# Mutating an antibody against UPF0235 protein SSCH_1070002

The target is UPF0235 protein SSCH_1070002, from Clostridia.

Target sequence: MIGLSWVTSFSEGARIQVRVQPRASRNEITGIRGDCLRIKLTAPPVDGEANKRLTKFLGQVLRCGSGRIKIARGATGRCKLLEITGVTEDEVRRLVGDCCQKRV

Starting antibody Fv, numbered sequentially along each chain: VH: EVQLVQSGAEVKKPGESLKISCQAFGYTFTKYHLEWIRQMPGQGLEWIGLIRPRFSFANYNENFKGQATLSADKSSSTAYLQWSSLKASDTAMYFCARGPFLSSPGPVLDYWGQGTMVTVSS VL: DVVMTQTPLSLPVTPGEPASISCTSGQSLLLFGTNNGLHWYLQKPGQSPKLLIYKASNRFSGVPDRFSGSGSGTDFTLKISRVEAEDVGVYFCSQGLQAPTTFGQGTKLEIK

Modelled complex:
Amino acid sequence: MIGLSWVTSFSEGARIQVRVQPRASRNEITGIRGDCLRIKLTAPPVDGEANKRLTKFLGQVLRCGSGRIKIARGATGRCKLLEITGVTEDEVRRLVGDCCQKRV
Amino acid sequence: EVQLVQSGAEVKKPGESLKISCQAFGYTFTKYHLEWIRQMPGQGLEWIGLIRPRFSFANYNENFKGQATLSADKSSSTAYLQWSSLKASDTAMYFCARGPFLSSPGPVLDYWGQGTMVTVSS
Amino acid sequence: DVVMTQTPLSLPVTPGEPASISCTSGQSLLLFGTNNGLHWYLQKPGQSPKLLIYKASNRFSGVPDRFSGSGSGTDFTLKISRVEAEDVGVYFCSQGLQAPTTFGQGTKLEIK
């Protein structure tokens, strides 16, 4: 099956599709479903705060810091498209641990 | 054979700066992170940060932002750790280590340099 | 930061006997049902740390099969089935799932 990937390349780095669940007891990556990386955040469902915690958390996981992460689409919703500069698609898959699950 | 070779021991006074090196051999330098870890005498391990040699981008432990600067020279396969304004509490063994292979799963911090002892005393 | 806690901190062992070291993380290290972030290192006296076990249970190249890792989520164990004199040193667990990388306090294994 050919479907959309939760992570893709672009000229400056990688794009990640995420689905956010706010008001969690802790920040965590819970899995991949379809074309989205599923993430729980401790933030309230106020868009600005949830976005800030999302970029901080992913900056820690991707070891790039929050300043390299931009919310390109869906800033006001739970489904978001992120652009991360200075990392490759393969690096994102390696650091998140999905590299062995990639469909051929 | 994979090997990381660090510059020699240094004795410093408080307020001086530090620049130590870590040269990589036996693998493609730009396909791995290069990470720095320190160990104070008789103590555990503290992660300082990493450099992505391909892009010359660094990521730091918050505890060391403003003090540590990481860089890399792709042409010589060498990473550098610079430290501004050393304190006596910065006395430690400083290690470089090879981070993860960026294209597939595998071990992390699998090869370490021999360490560079930095002593800061008045 | 993810806190990593090791027990015991000091482990005297008679050669030929088994040894066990516990590591607990302050949060789950599971990612997609695997323990991608938990690793074990040995620092022998006067040496740099060396990788023993990565991703909780995978022995690194050249590591004898008397070393094994197990556990999941927050609770992990390193076991040595029969301690040898060359196993003396400090054992560290670490998490590498999210920055900063953090290490346990270390377990000093000694021959008694």
């Amino acid at each position: 099956m050919i479907g959309l990937s939760w992570v893709t390349s672009f000229s400056e780095g990688a794009r990640i599709q995420v689905r956010v669940q706010p008001r969690a007891s802790r920040n965590e990556i819970t899995g991949i479903r379809g074309d989205c990386l599923r993430i729980k955040l401790t933030a309230p469902p106020v868009d600005g705060e949830a976005n800030k915690r999302l970029t901080k958390f992913l900056g820690q996981v991707l070891r790039c810091g929050s300043g390299r992460i931009k919310i390109a689409r869906g800033a006001t919703g739970r489904c978001k498209l992120l652009e991360i500069t200075g990392v490759t698609e393969d690096e994102v898959r390696r650091l998140v641990g999905d590299c062995c699950q990639k469909r051929v | 054979e994979v090997q990381l070779v660090q510059s020699g021991a240094e004795v410093k006074k408080p307020g001086e700066s530090l620049k130590i090196s870590c040269q990589a051999f036996g693998y493609t330098f730009t396909k791995y992170h290069l990470e720095w870890i320190r160990q104070m005498p008789g103590q555990g391990l503290e992660w300082i940060g990493l450099i992505r040699p391909r892009f010359s981008f660094a990521n730091y432990n918050e505890n060391f932002k403003g003090q540590a600067t990481l860089s890399a020279d792709k042409s010589s396969s060498t990473a550098y750790l610079q430290w501004s304004s050393l304190k006596a509490s910065d006395t430690a063994m400083y290690f470089c280590a090879r981070g993860p292979f960026l294209s597939s799963p595998g071990p992390v911090l699998d090869y370490w340099g021999q360490g560079t002892m930095v002593t800061v005393s008045s | 930061d993810v806190v990593m806690t090791q027990t015991p901190l000091s482990l005297p062992v008679t050669p030929g006997e088994p040894a066990s070291i516990s590591c607990t993380s302050g949060q789950s290290l599971l990612l997609f049902g695997t323990n991608n972030g938990l690793h074990w290192y040995l620092q022998k006296p006067g040496q740099s740390p060396k990788l023993l076990i990565y991703k909780a249970s995978n022995r690194f190249s050249g590591v004898p099969d008397r070393f094994s890792g197990s556990g999941s989520g927050t609770d992990f164990t390193l076991k040595i089935s029969r301690v040898e004199a060359e196993d003396v040193g400090v054992y560290f667990c670490s998490q590498g799932l999210q920055a900063p990388t953090t290490f346990g306090q270390g377990t000093k294994l000694e021959i008694k």

Every structure and outcome here comes from computation rather than measurement.

## 1. VH 57 and VL 99

Should we worry that VH Phe57→Asp with VL Ala99→Ser might wreck binding? Yes, predicted binding is far worse than at the start.

VH Phe57 rests against target Arg68 and Gly86, while VL Ala99 shares a backbone hydrogen bond with target Gln60. Aspartate could in principle pair with that arginine, but the mutant has no reliable pose in which to check.

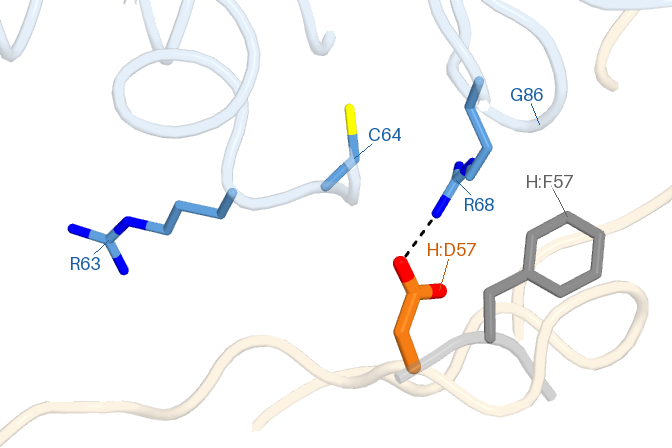
VH Phe57→Asp near target Arg68 and Gly86, with the old side chain gray, the new one orange and target residues blue. Throughout, dashed lines are the polar contacts of just the one model drawn; the text goes by what most predictions agree on, which may be fewer bonds.

## 2. VH 100 and 102

Do VH Pro100→Gly and Leu102→Gly strengthen or weaken the complex? They strengthen it in the prediction, making this the best design so far.

Both original residues only graze the target, near its Arg94. Neither glycine makes a lasting contact, and VH Phe101 loses its backbone hydrogen bond to that arginine. The contacts don't explain the gain, though a more flexible CDR-H3 loop may settle more easily.

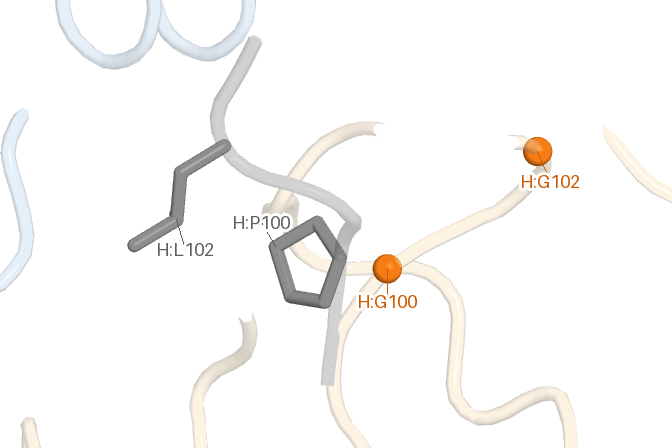
VH Pro100→Gly and Leu102→Gly, with the old binder laid onto the new pose.

## 3. VH 33 and 102

True or false: VH His33→Trp with Gly102→Leu loosens binding. False; predicted binding is roughly equal, and the mutant is not kept.

Tryptophan preserves histidine's hydrogen bond to target Glu91 and adds packing against target Arg63 and Leu95. The restored leucine finds no steady partner. Extra contact brings no net benefit here.

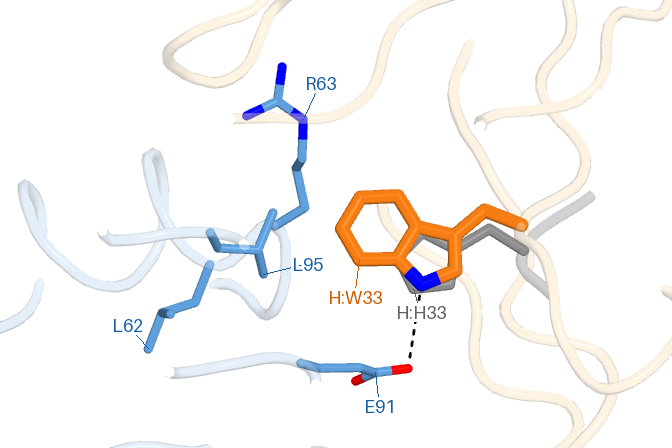
VH His33→Trp beside target Arg63, Glu91 and Leu95.

## 4. VH 50 and VL 32

Could VH Leu50→Glu with VL Phe32→Thr spoil binding? Yes, it is predicted to worsen.

The glutamate turns packing against target Arg63 into a salt bridge. But threonine gives up phenylalanine's largely hydrophobic patch, including target Ile29, Ile32 and Val96, for target Phe57 and a hydrogen bond to the Cys99 backbone. The pose shifts, and VH His33 and Arg52 lose hydrogen bonds. These losses apparently outweigh the new charge pair.

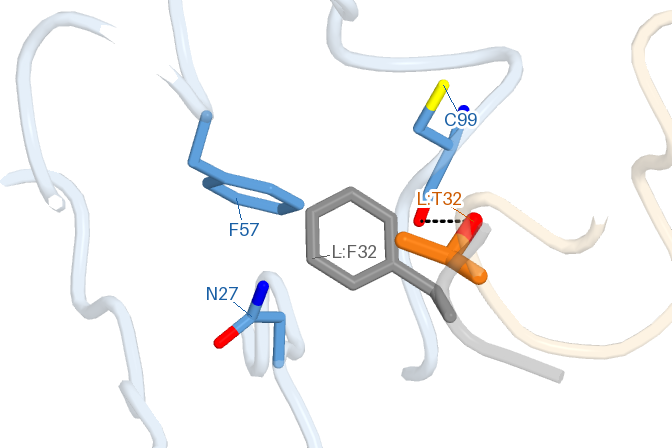
VL Phe32→Thr near target Phe57 and Cys99, with the old binder laid onto the new pose.

## 5. VH 59 and VL 96

Do VH Asn59→Trp and VL Gly96→Ala tighten or loosen the complex? They loosen the modelled complex.

Tryptophan keeps asparagine's contacts with target Arg63 and Cys64 and reaches Gly65. However, the backbone hydrogen bond from VL 96 to target Arg63 disappears, and VL Gln98 leaves target Gln60. Even an added methyl group may disturb this loop, though neither mutation is tested alone.

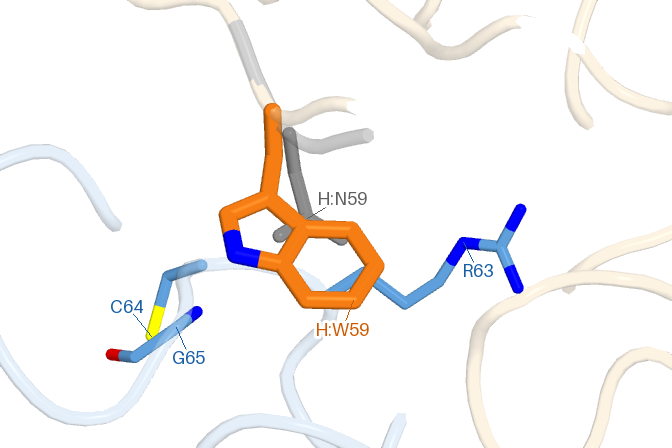
VH Asn59→Trp beside target Arg63, Cys64 and Gly65.

## 6. VH 35 and 59

True or false: the mutant with VH Glu35→Val and Asn59→Pro binds less tightly than the best design so far. True, by a wide predicted margin.

VH Glu35 only brushes target Arg63, while VH Asn59 lies against it. No trustworthy pose emerges afterward. Proline may distort the backbone, or the lost negative charge may matter near arginine.

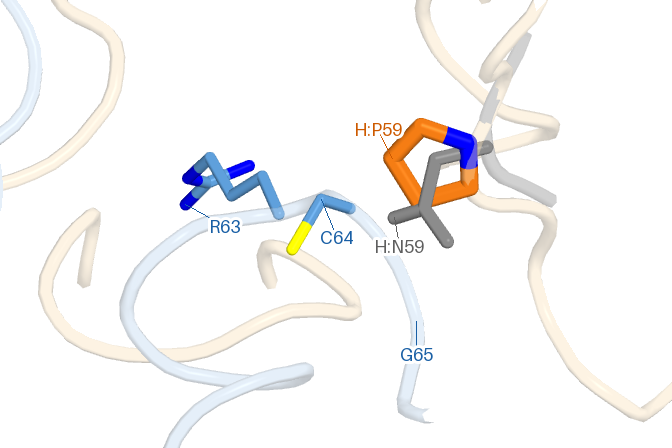
VH Asn59→Pro laid onto the earlier pose, near target Arg63, Cys64 and Gly65.

## 7. VH 50, 57 and 104, and VL 32

Is there reason to fear VH Leu50→Ile, Phe57→Trp and Ser104→Gly with VL Phe32→Tyr? Yes, computed binding declines.

Isoleucine and tryptophan maintain the packing against target Arg63 and Arg68, respectively. Glycine forfeits serine's hydrogen bond to target Arg94, and the more polar tyrosine loses hydrophobic partners, including target Ile29 and Val96. Those losses are the likelier causes.

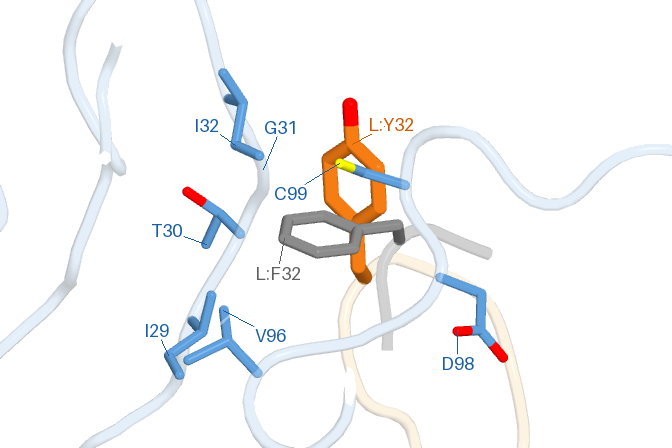
VL Phe32→Tyr among target Ile29, Gly31, Ile32, Val96 and Cys99.

## 8. VH 50 and 107

Do VH Leu50→Thr and Pro107→Ala strengthen or weaken binding? They are predicted to weaken it greatly.

Leucine sits against target Arg63, whereas the shorter, polar threonine hardly reaches it. Alanine, like proline before it, only skims target Arg63 and Leu95. Losing nonpolar support around the arginine is a plausible explanation.

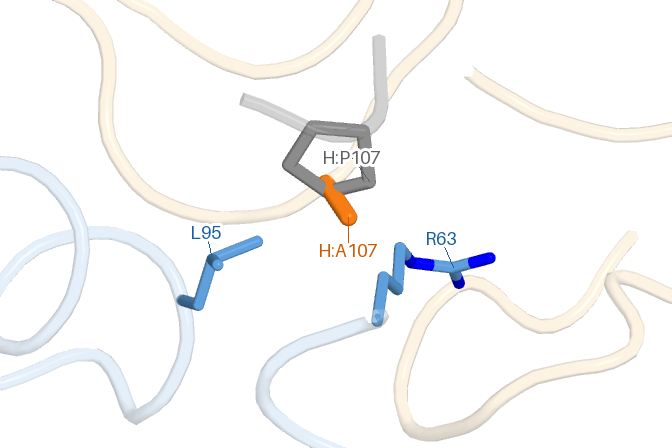
VH Pro107→Ala near target Arg63 and Leu95.

## 9. VH 55 and VL 31, 96 and 101

True or false: VH Phe55→Leu with VL Leu31→Pro, Gly96→Ala and Thr101→Leu reduces affinity. True; predicted affinity falls sharply.

Beforehand, VH Phe55 covers target Gly86 through Thr88, VL Leu31 touches target Ile29 and Val96, and VL Gly96 and Thr101 hydrogen-bond to target Arg63. Leucine cannot replace threonine's hydroxyl, but the mutant's placement is too uncertain to show what fails.

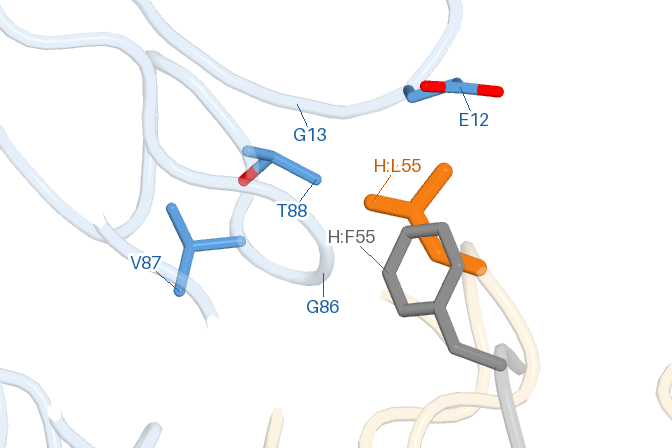
VH Phe55→Leu near target Gly86, Val87 and Thr88.

## 10. VH 50, 57 and 104, and VL 101

Should we worry about VH Leu50→Val, Phe57→Leu and Ser104→Ala with VL Thr101→Gly? Yes, expected binding is much poorer.

Every side chain shrinks. This trims groups that lean on target Arg63 and Arg68 and removes hydroxyls that bond to target Arg94 and Arg63. The losses may add up, although there is no dependable pose to inspect.

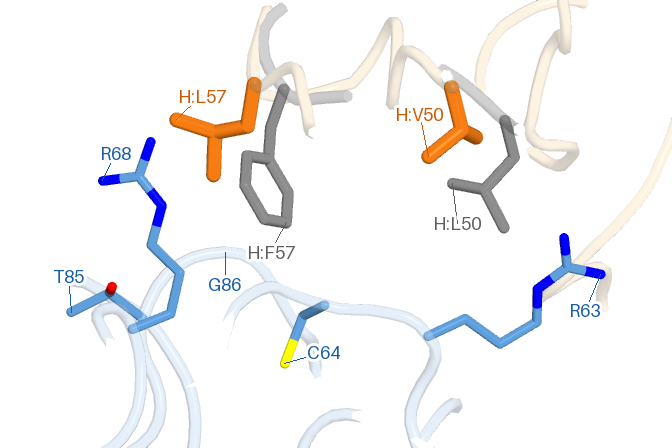
VH Phe57→Leu and Leu50→Val near target Arg63, Cys64 and Arg68.

## 11. VH 33 and VL 31

Do VH His33→Phe and VL Leu31→Phe strengthen or weaken the complex? They strengthen the predicted complex, and both join the best design so far.

VH Phe33 trades a hydrogen bond to target Glu91 for packing against target Arg63 and Leu95. VL Phe31 keeps target Ile29, leaves Val96, and reaches Glu28, Phe57 and Val61. VH Gly106 also gains a backbone hydrogen bond with target Leu95. Since VH Trp33 packs similarly in mutant 3 without a gain, the VL ring may matter more, but nothing isolates it.

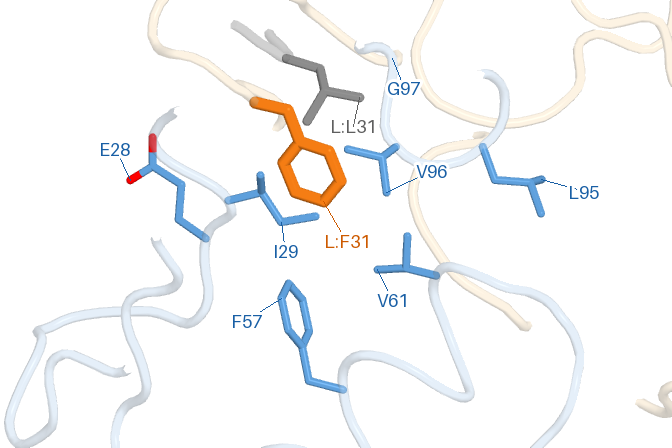
VL Leu31→Phe among target Glu28, Ile29, Phe57 and Val61.

## 12. VH 52, 101 and 102, and VL 98

True or false: VH Arg52→His, Phe101→Asp and Gly102→Val with VL Gln98→Ser loosens binding. True, and the computed drop is large.

VH Arg52 forms a salt bridge with target Glu91 and hydrogen-bonds to the target backbone at Leu62 and Arg63. Histidine, shorter and mostly neutral, is unlikely to do both. Aspartate puts charge where a ring meets target Arg94 and Leu95, and serine may fall short of glutamine's partner, target Gln60. Without a credible pose, these remain inferences.

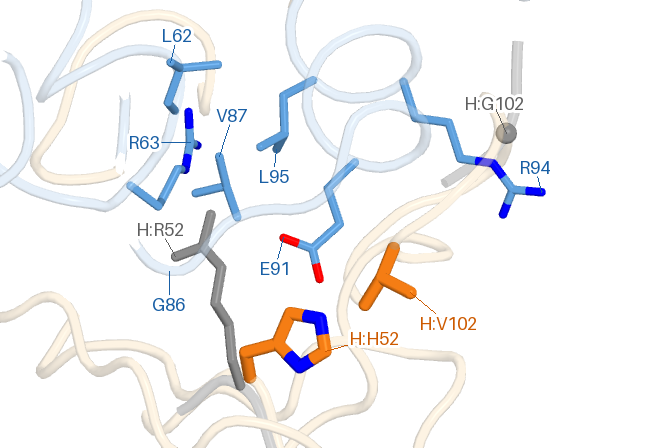
VH Arg52→His and Gly102→Val laid onto the earlier pose, with target Leu62, Arg63, Glu91 and Arg94.

## 13. VH 52, 101 and 103, and VL 30

Might VH Arg52→Leu, Phe101→Lys and Ser103→Asn with VL Leu30→Phe damage binding? Yes, severely, according to the prediction.

Again the complex cannot be placed with confidence. VH Ser103 and VL Leu30 scarcely touch the target, so suspicion falls on losing the arginine's polar network and the phenylalanine's packing, as in the previous mutant.

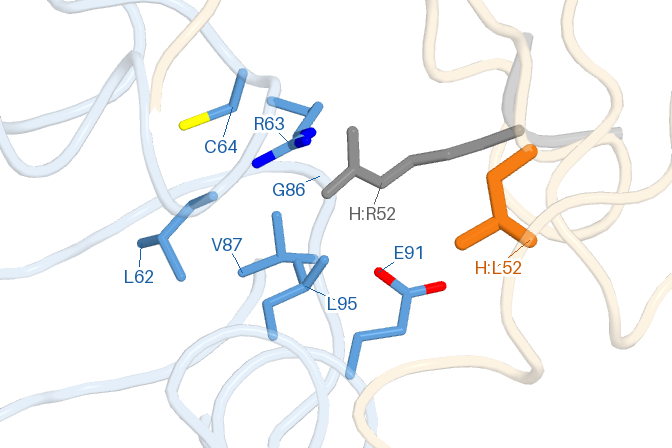
VH Arg52→Leu laid onto the earlier pose, near target Leu62, Arg63 and Glu91.

## 14. VL 32 and 33

Do VL Phe32→Tyr and Gly33→Ala help or hurt? They hurt predicted binding badly.

Tyrosine retains the backbone hydrogen bond with target Ile29 but loses target Ile32. Alanine, like glycine, makes only glancing contact. Nearby, VL Phe31 comes away from target Phe57 and Val61, suggesting that these small additions reshape CDR-L1.

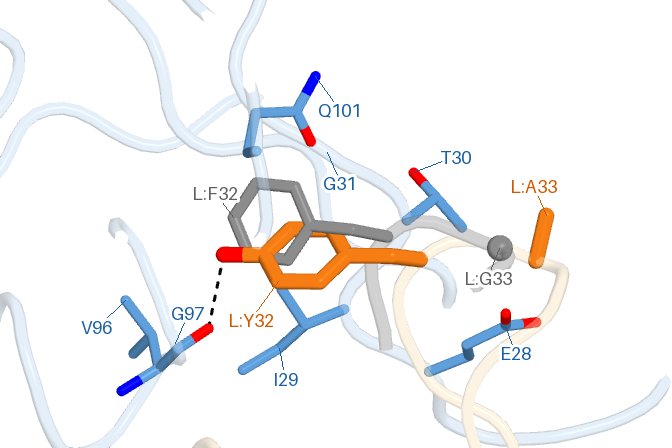
VL Phe32→Tyr and Gly33→Ala near target Glu28, Ile29, Thr30 and Val96.

## 15. VH 33, 57 and 59, and VL 97

True or false: VH Phe33→Tyr, Phe57→Gly and Asn59→Glu with VL Leu97→Phe weakens binding. True; modelled binding is far weaker.

Tyrosine hydrogen-bonds to target Glu91, and glutamate forms a salt bridge with target Arg68. In exchange, VH 33 leaves target Arg63 and Leu95, glycine hardly reaches target Arg68, and VL 97 and VH Gly106 lose backbone hydrogen bonds. VH Arg52 also ends up near the like-charged target Arg68. The new polar pairs seem unable to cover these costs.

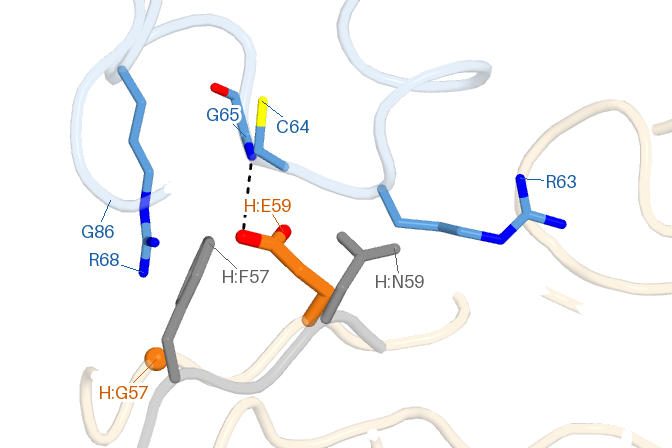
VH Asn59→Glu and Phe57→Gly near target Arg63, Gly65 and Arg68.

## 16. VH 57, 102 and 107, and VL 34

Should we worry about VH Phe57→Ala, Gly102→Leu and Pro107→Ile with VL Thr34→Gly? No, predicted binding improves, and all four are kept.

Alanine touches target Gly86 in place of Cys64 and Arg68. Isoleucine keeps proline's partners, target Arg63 and Leu95, while VH Leu102 and VL Gly34 make no persistent contact. VH Arg52 now meets target Val87, and VH Phe33 moves from target Arg63 to Glu91. The interface may seat better overall, but no single mutation can claim the credit.

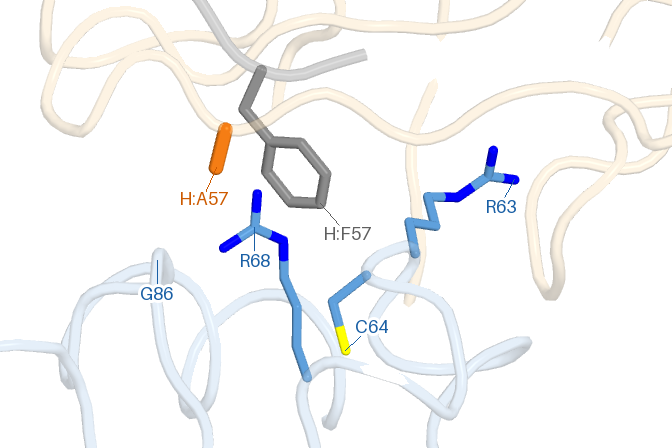
VH Phe57→Ala near target Cys64, Arg68 and Gly86.

## What the predictions favor

Mutant 16 is the best overall, with a confidently modelled interface and far better predicted binding than the start. It carries VH His33→Phe, Phe57→Ala, Pro100→Gly and Pro107→Ile, plus VL Leu31→Phe and Thr34→Gly.

Final sequence: VH: EVQLVQSGAEVKKPGESLKISCQAFGYTFTKYFLEWIRQMPGQGLEWIGLIRPRFSAANYNENFKGQATLSADKSSSTAYLQWSSLKASDTAMYFCARGGFLSSPGIVLDYWGQGTMVTVSS VL: DVVMTQTPLSLPVTPGEPASISCTSGQSLLFFGGNNGLHWYLQKPGQSPKLLIYKASNRFSGVPDRFSGSGSGTDFTLKISRVEAEDVGVYFCSQGLQAPTTFGQGTKLEIK

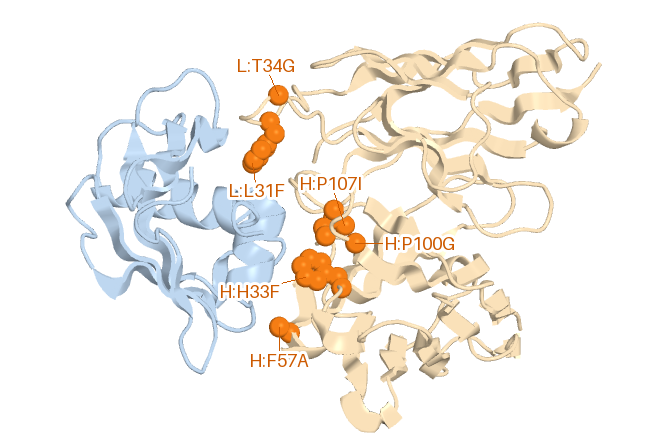
The final complex, with the target pale blue, the binder pale orange and side chains that differ from the start as orange spheres.

The predictions favor surrounding target Arg63 with nonpolar side chains at VH Leu50 and Ile107 and hydrogen bonds from VL Gly96 and Thr101. They favor arginine at VH 52, linking target Glu91 to the target backbone, and serine at VH 104 for bonding to target Arg94. Phenylalanines supply much of the packing: VH 33 and 101 on target Leu95, VH 55 on target Gly86 through Thr88, and VL 31 and 32 on target Ile29 and Val96.

Because mutations come in groups, the warnings are tentative. Avoid small or polar residues at VH 50, replacing VH Arg52, charge at VH 101, threonine or tyrosine at VL 32, and alanine at VL 96. VH 57 need not be aromatic, though only alanine appears in an improved mutant. Finally, be wary of a new salt bridge that comes at the expense of existing packing and backbone hydrogen bonds.